Student: The target is a Swt1-like HEPN domain-containing protein from Paramecium, possibly just one domain of it: MMKSVLQTHSMRQIVGQLLDNCYEVLRAFLEQAIQHDEVSPENTIQINKDLMGAINFYISNYDFIQEQTHSNSKFLRNLLFEVKHYRNNWAHSKDFTIREVHRIADTILMLFDELSLNITNEVYIIVNEIRMESIQKMSLQLQQSQKY

The starting design is a 67-residue minibinder: MTKEELKEEALELFDEQNPKSLKDLLKDAKEAGFSPEELKEIEKRNESSLKTFKEEFKIVFDEKFND

A model of the two together, with the target as the first chain:
């Protein structure tokens, strides 16, 4: 019997998993967009280092990447910034509430949509399952925490 | 406390907690140089996310714990 992610892990671990899934998608997208012969090797290293490296690369090269991918998204840079904000909180050992897990997952799914990730993609499905589990866990926790 | 009273208190709690989390995000975005239009877009997405969370919570709460 498989337990849900929210029932077996701390909220900080769950946010870490959300950020790892976000990085998997973002790294693949950026590697395809830049093709190694169009940027310096240092930028390829930056993208493959970690999520922060990938986000900072995207933001610093935003117009170039949007041109390479033929994207006209108005919100993608803002979503990247929001993920950066959550990653910084995570890196500084912030504790997260169940509502915040839902919000982070929702933000990552919006980013995936702006990157044109298909809703049938395995990573998309995983992040959405965590989002839905946060709602179920919140409902259960509130009922169980009622003072008696 | 009834289930309905607990549900309403939870919805009020979600509203109260949302402004603090949003305030922190908007402060960081403003320091990063976001325009007023960009800040407003962040606010609107946050409000939409909260509305969706509350609606999904109501459905789950009613189904899982009334039956």
């Amino acid at each position: 019997m498989m337990k849900s992610v929210l029932q077996t892990h701390s909220m900080r671990q769950i946010v870490g998993q959300l950020l790892d899934n976000c990085y998997e998608v973002l790294r693949a997208f950026l590697e395809q967009a830049i093709q190694h012969d169009e940027v310096s090797p240092e930028n390829t290293i930056q993208i493959n280092k970690d999520l922060m490296g990938a986000i900072n690369f995207y933001i610093s090269n935003y117009d170039f990447i949007q041109e390479q991918t033929h994207s006209n998204s108005k919100f993608l840079r803002n979503l990247l910034f929001e993920v950066k904000h959550y990653r910084n909180n995570w890196a500084h050992s912030k504790d997260f509430t169940i509502r915040e897990v839902h919000r982070i997952a929702d933000t990552i799914l919006m980013l995936f949509d702006e990157l044109s990730l298909n809703i049938t993609n395995e990573v998309y499905i995983i992040v959405n399952e965590i989002r839905m589990e946060s709602i179920q866990k919140m409902s259960l926790q509130l009922q169980q925490s009622q003072k008696y | 406390m009834t289930k309905e009273e607990l549900k309403e208190e939870a919805l009020e709690l979600f509203d109260e907690q949302n402004p603090k989390s949003l305030k922190d995000l908007l402060k960081d975005a403003k320091e990063a140089g976001f325009s007023p239009e960009e800040l407003k877009e962040i606010e609107k997405r946050n409000e939409s996310s909260l509305k969706t969370f509350k609606e999904e919570f109501k459905i789950v709460f009613d189904e899982k714990f009334n039956d």

How does it sit?

Tutor: The binder's first helix lays Leu25, Asp28, Ala29 and Ala32 against the target's Phe81. Its second helix pairs Arg45 with the target's Glu82, while Phe53, Phe57 and Val60 cover a surface including the target's His102, Ile135 and Leu142. Throughout, residues numbered 75 or above are the target's, and the rest are the binder's. All structures and outcomes here are computed, not measured, and may be mistaken.

Student: What does E41D do?

Tutor: It ranks level with the start, which remains the current lead. The shorter acid, in the second helix, still touches the target's Phe75 and hydrogen-bonds to Asn78.

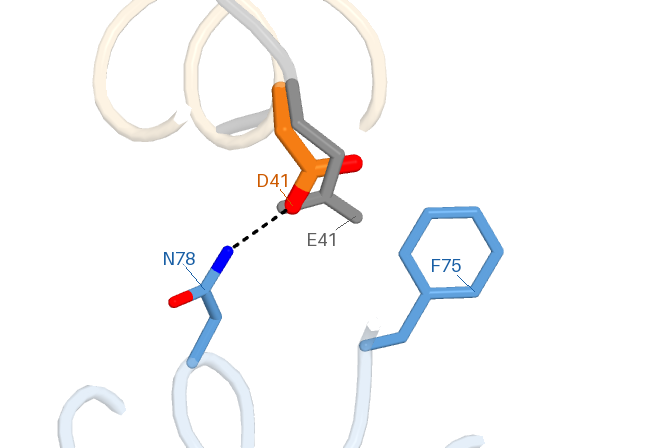
E41D beside Phe75 and Asn78, with the old side chain gray, the new one orange and target residues blue. Here and below, any dashes link polar atoms that lie close in one sampled model; the text follows the consensus of the predictions, so the two can differ.

Student: And A29L?

Tutor: This design ranks higher and becomes the current lead. Like alanine, leucine rests on the target's Phe81, and its larger nonpolar side chain probably covers the ring better. Elsewhere, the binder's Arg45 shifts from Leu79 to Phe75 and Met110, and the Asn46 backbone gains a hydrogen bond to Arg99.

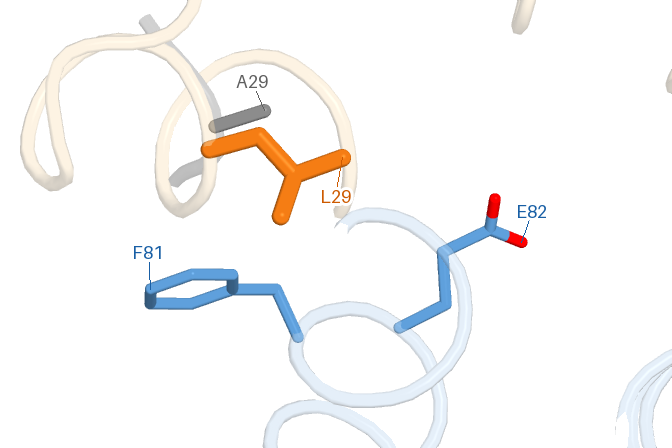
A29L with target residues Phe81 and Glu82.

Student: With Leu29 kept, what about L25K?

Tutor: It is predicted to weaken binding. Leu25 lies against the target's Glu82 and His85. Lysine keeps both, adding a salt bridge to Glu82 and a hydrogen bond to Tyr86, but the binder's Asn46 loses its hydrogen bonding to Arg99. The new pairings may not repay the cost of stripping water from a charge.

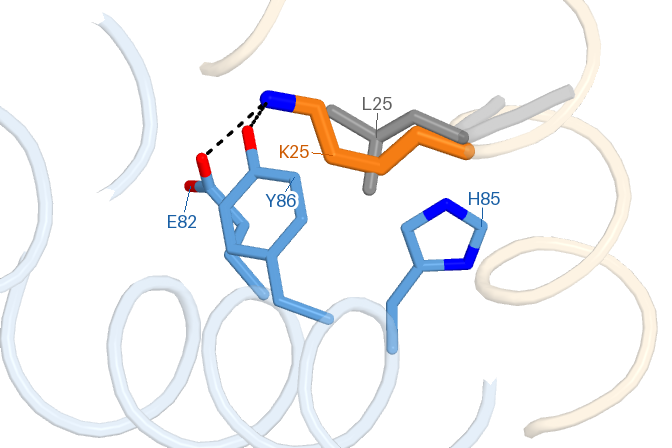
L25K with target residues Glu82, His85 and Tyr86.

Student: How does F53T fare?

Tutor: It brings a large predicted loss. In the current lead, Phe53 nestles among the target's Ile98, Arg99, His102 and Ile135. Threonine reaches only His102, presumably leaving much of that site unfilled.

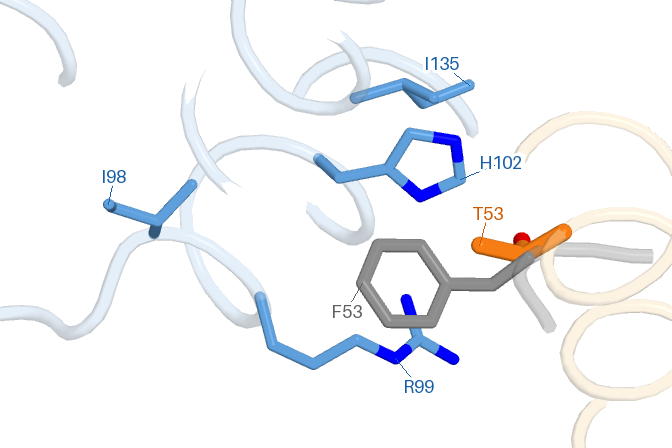
F53T amid the target's Ile98, Arg99, His102 and Ile135.

Student: What does E41D do alongside Leu29?

Tutor: The ranking is essentially unchanged, so Glu41 stays. Here glutamate only grazes the target's Phe75, and aspartate makes no lasting contact, suggesting that this position contributes little.

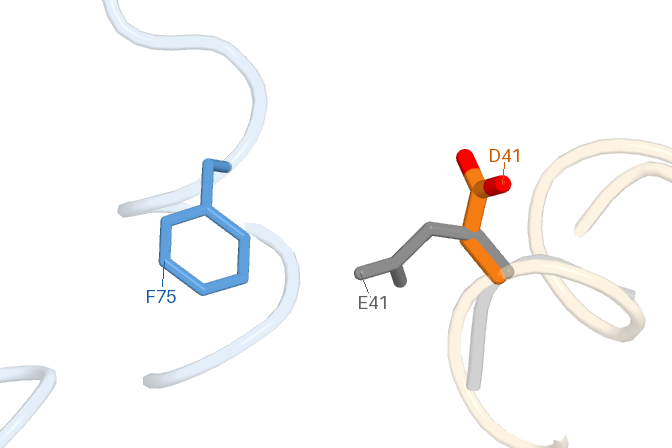
E41D near the target's Phe75.

Student: What about F53D?

Tutor: That design ranks far lower. Aspartate hydrogen-bonds to the target's His102 and forms a salt bridge with Arg103, but gives up the ring's packing on Ile98, Arg99 and Ile135. It also sits near Asp106, whose like charge probably repels it.

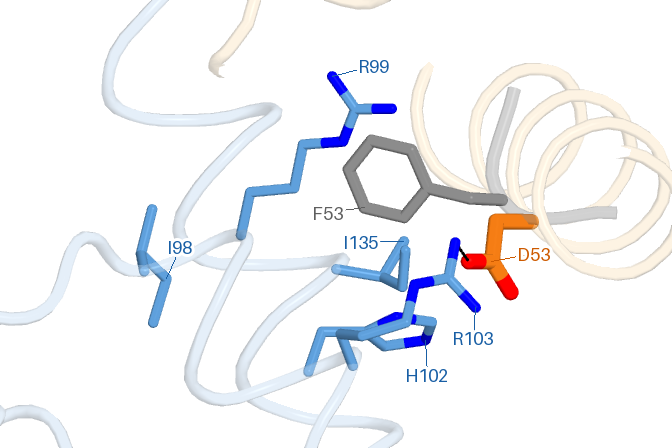
F53D with target residues Ile98, Arg99, His102, Arg103 and Ile135.

Student: And F53Y?

Tutor: It underperforms badly in silico. Tyrosine retains the target's Arg99, His102 and Ile135 but loses Ile98, and the binder's Asn46 and Ser49 drop hydrogen bonds to Arg99. The added hydroxyl may not fit, though these contacts only partly explain so large an effect.

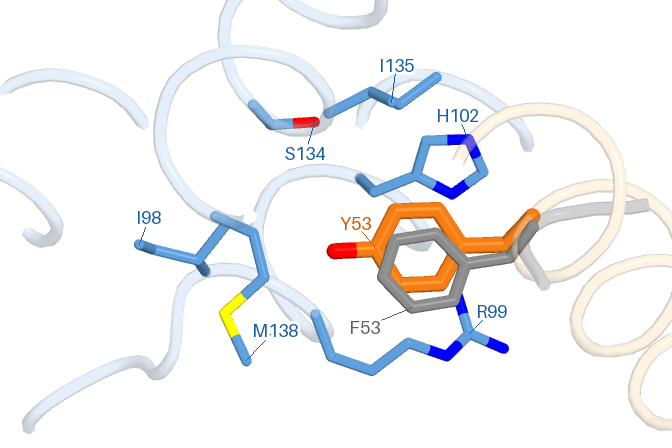
F53Y among target residues including Ile98, Arg99, His102 and Ile135.

Student: What happens with F53Q?

Tutor: Binding is predicted to weaken sharply. With a flexible, polar amide replacing the ring, the binder cannot be placed reliably, so there are no new contacts to interpret.

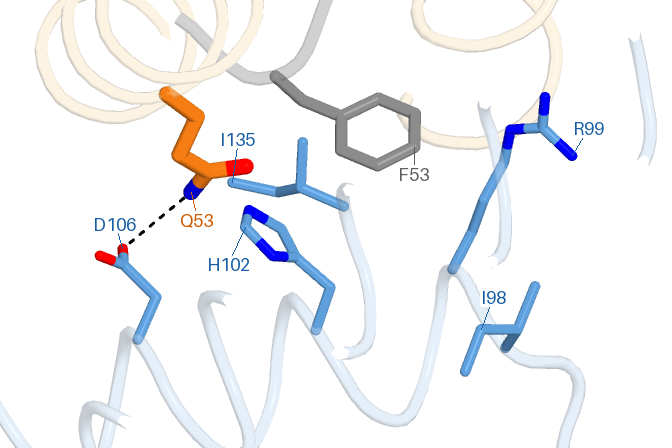
F53Q with the target's Ile98, Arg99, His102, Asp106 and Ile135.

Student: How about A10Y?

Tutor: It performs about the same in silico and is not kept. Ala10, in the first helix, just brushes the target's Leu142. Tyrosine settles against that residue, but the added contact brings no evident benefit.

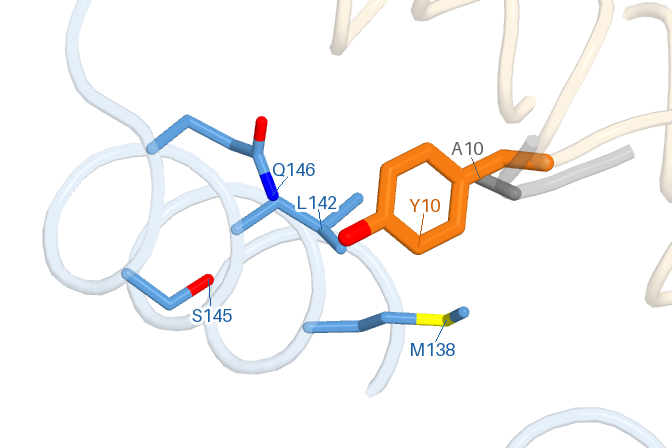
A10Y near the target's Met138, Leu142, Ser145 and Gln146.

Student: What does F57L do?

Tutor: The predicted loss is large. Phe57 spans the target's Ile135 and Leu142, whereas leucine touches Ile135, Met138 and Ser139 and lets go of Leu142. Both side chains are hydrophobic, so the ring's reach and flat shape probably matter.

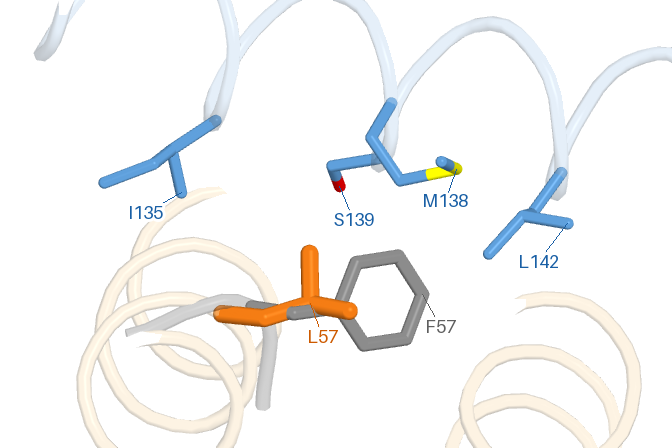
F57L with target residues Ile135, Met138, Ser139 and Leu142.

Student: And the mutation L25Y?

Tutor: It ranks lower than the current lead. Tyrosine keeps leucine's partners, hydrogen-bonds to the target's Glu82 and Tyr86, and reaches Arg103. However, the binder's Leu29 and Ala32 both leave Phe81, suggesting that the bulky ring displaces this stretch of helix.

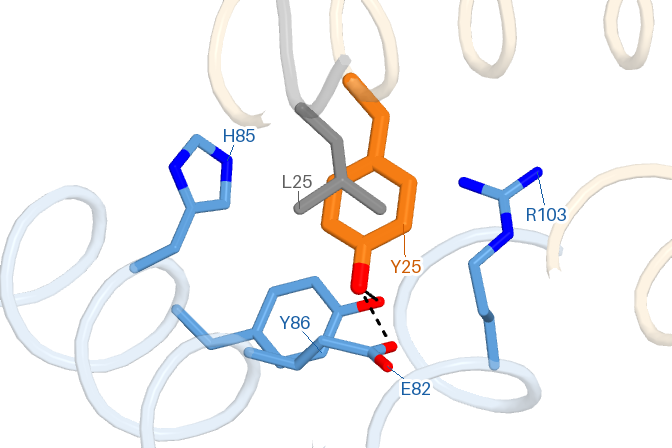
L25Y beside the target's Glu82, His85, Tyr86 and Arg103.

Student: How does I42K compare?

Tutor: It underperforms in silico. Ile42, in the second helix, scarcely meets the target's Glu82, while lysine forms a salt bridge with it. The contacts don't explain the drop, although the binder's Arg45 already pairs with that acid, so another positive charge may add little.

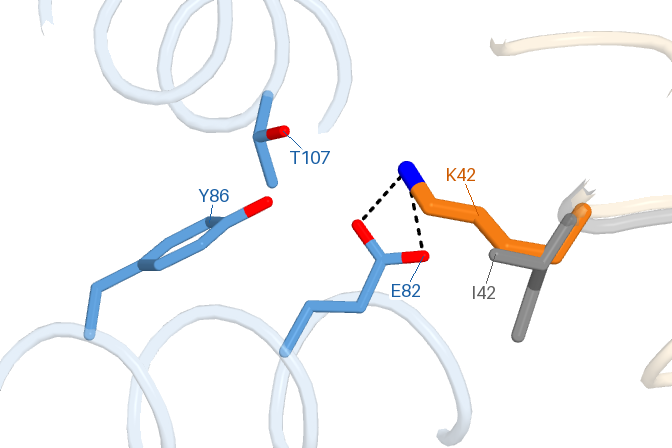
I42K with target residues Glu82, Tyr86 and Thr107.

Student: What about F53N?

Tutor: This design ranks much lower, and no dependable binding arrangement emerges. Small, polar asparagine presumably cannot replace the ring's packing against the target's Ile98 and Ile135.

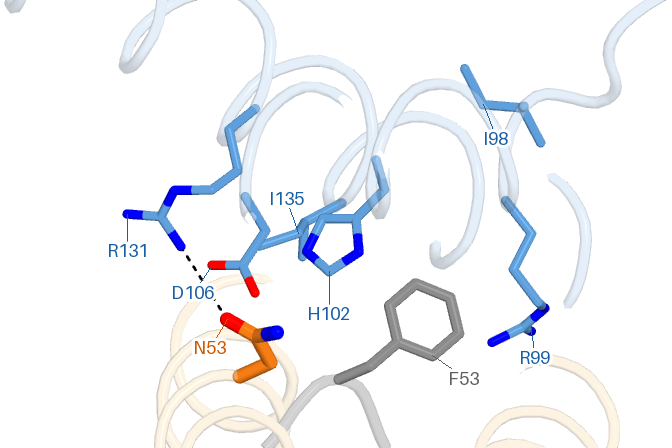
F53N among target residues including Ile98, Arg99, His102 and Ile135.

Student: And F53W?

Tutor: It is predicted to weaken binding greatly. Tryptophan holds the target's His102 and Ile135 but loses Ile98 and Arg99, and the binder's Asn46 stops hydrogen-bonding to Arg99. Since smaller, polar and larger aromatic replacements all fall far behind, the site appears to need phenylalanine's particular size and nonpolar character.

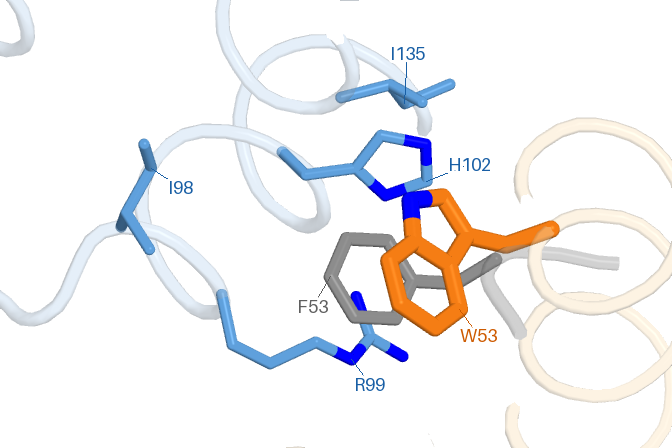
F53W amid the target's Ile98, Arg99, His102 and Ile135.

Student: What happens with N18D?

Tutor: It gives a predicted gain and joins A29L in the current lead. Asn18, in the first helix, hardly reaches the target's Arg99. Aspartate lies against it and forms salt bridges with both Arg99 and Arg103. Its size is nearly the same, so complementary charge is the likely reason. The binder also gains hydrogen bonds from Ser21 to Arg103 and from Glu38 to Asn78.

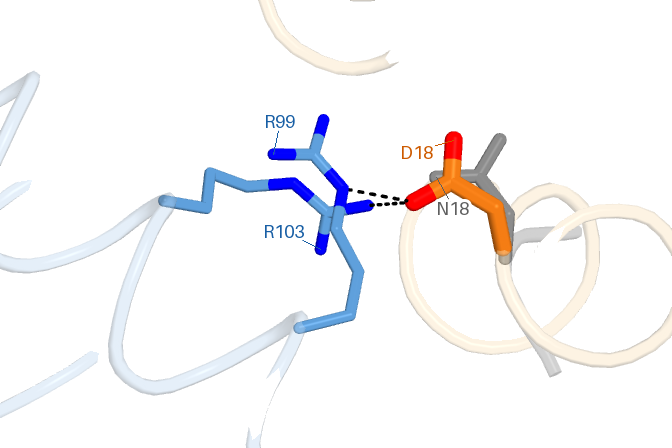
N18D with target residues Arg99 and Arg103.

Student: On top of N18D/A29L, what does N46V do?

Tutor: It ranks far lower. Asn46, in the second helix, hydrogen-bonds to the target's Arg99 and Arg103. Valine's side chain cannot do so and merely touches Arg103, while the binder's Ser49 also loses its bond to Arg99. Disrupting this polar network is the probable cost.

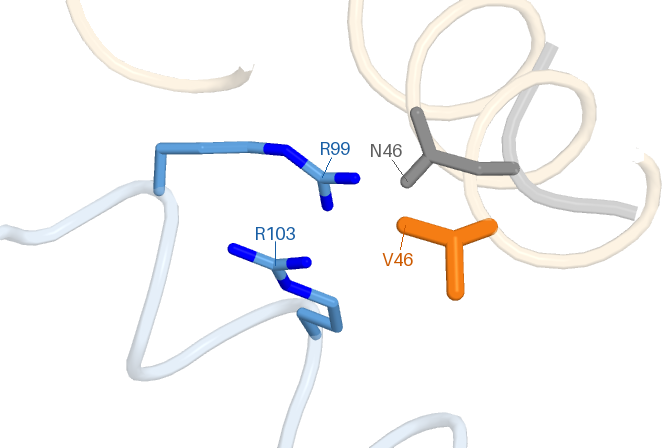
N46V with target residues Arg99 and Arg103.

Student: Which design is best overall?

Tutor: N18D/A29L, which ranks far higher than the start and has a confidently predicted interface. Its sequence is: MTKEELKEEALELFDEQDPKSLKDLLKDLKEAGFSPEELKEIEKRNESSLKTFKEEFKIVFDEKFND

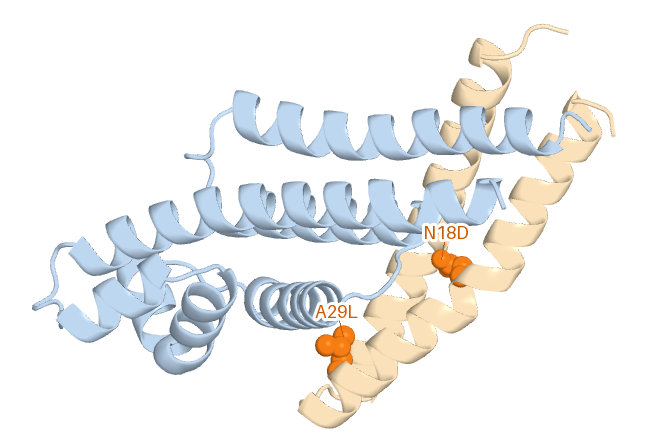
The final complex, with the target pale blue, the binder pale orange and the N18D/A29L side chains as orange spheres.

Student: So what does this target want from a binder?

Tutor: The predictions favor Phe53 among the target's Ile98, Arg99, His102 and Ile135, with Phe57 reaching Leu142. They favor leucine over alanine at position 29, against Phe81, and a moderately sized nonpolar residue such as Leu25 beside His85. The target's Arg99 and Arg103 are best met by a negative charge at position 18 and a hydrogen-bonding amide at 46. Positions 10 and 41 seem indifferent to the mutations tried.

The predictions argue against replacing either phenylalanine, putting valine at 46, or placing lysine at 25 or 42 or tyrosine at 25. A new salt bridge or hydrogen bond is not enough by itself: the favored design matches the target's arginine patch while keeping the hydrophobic anchors seated.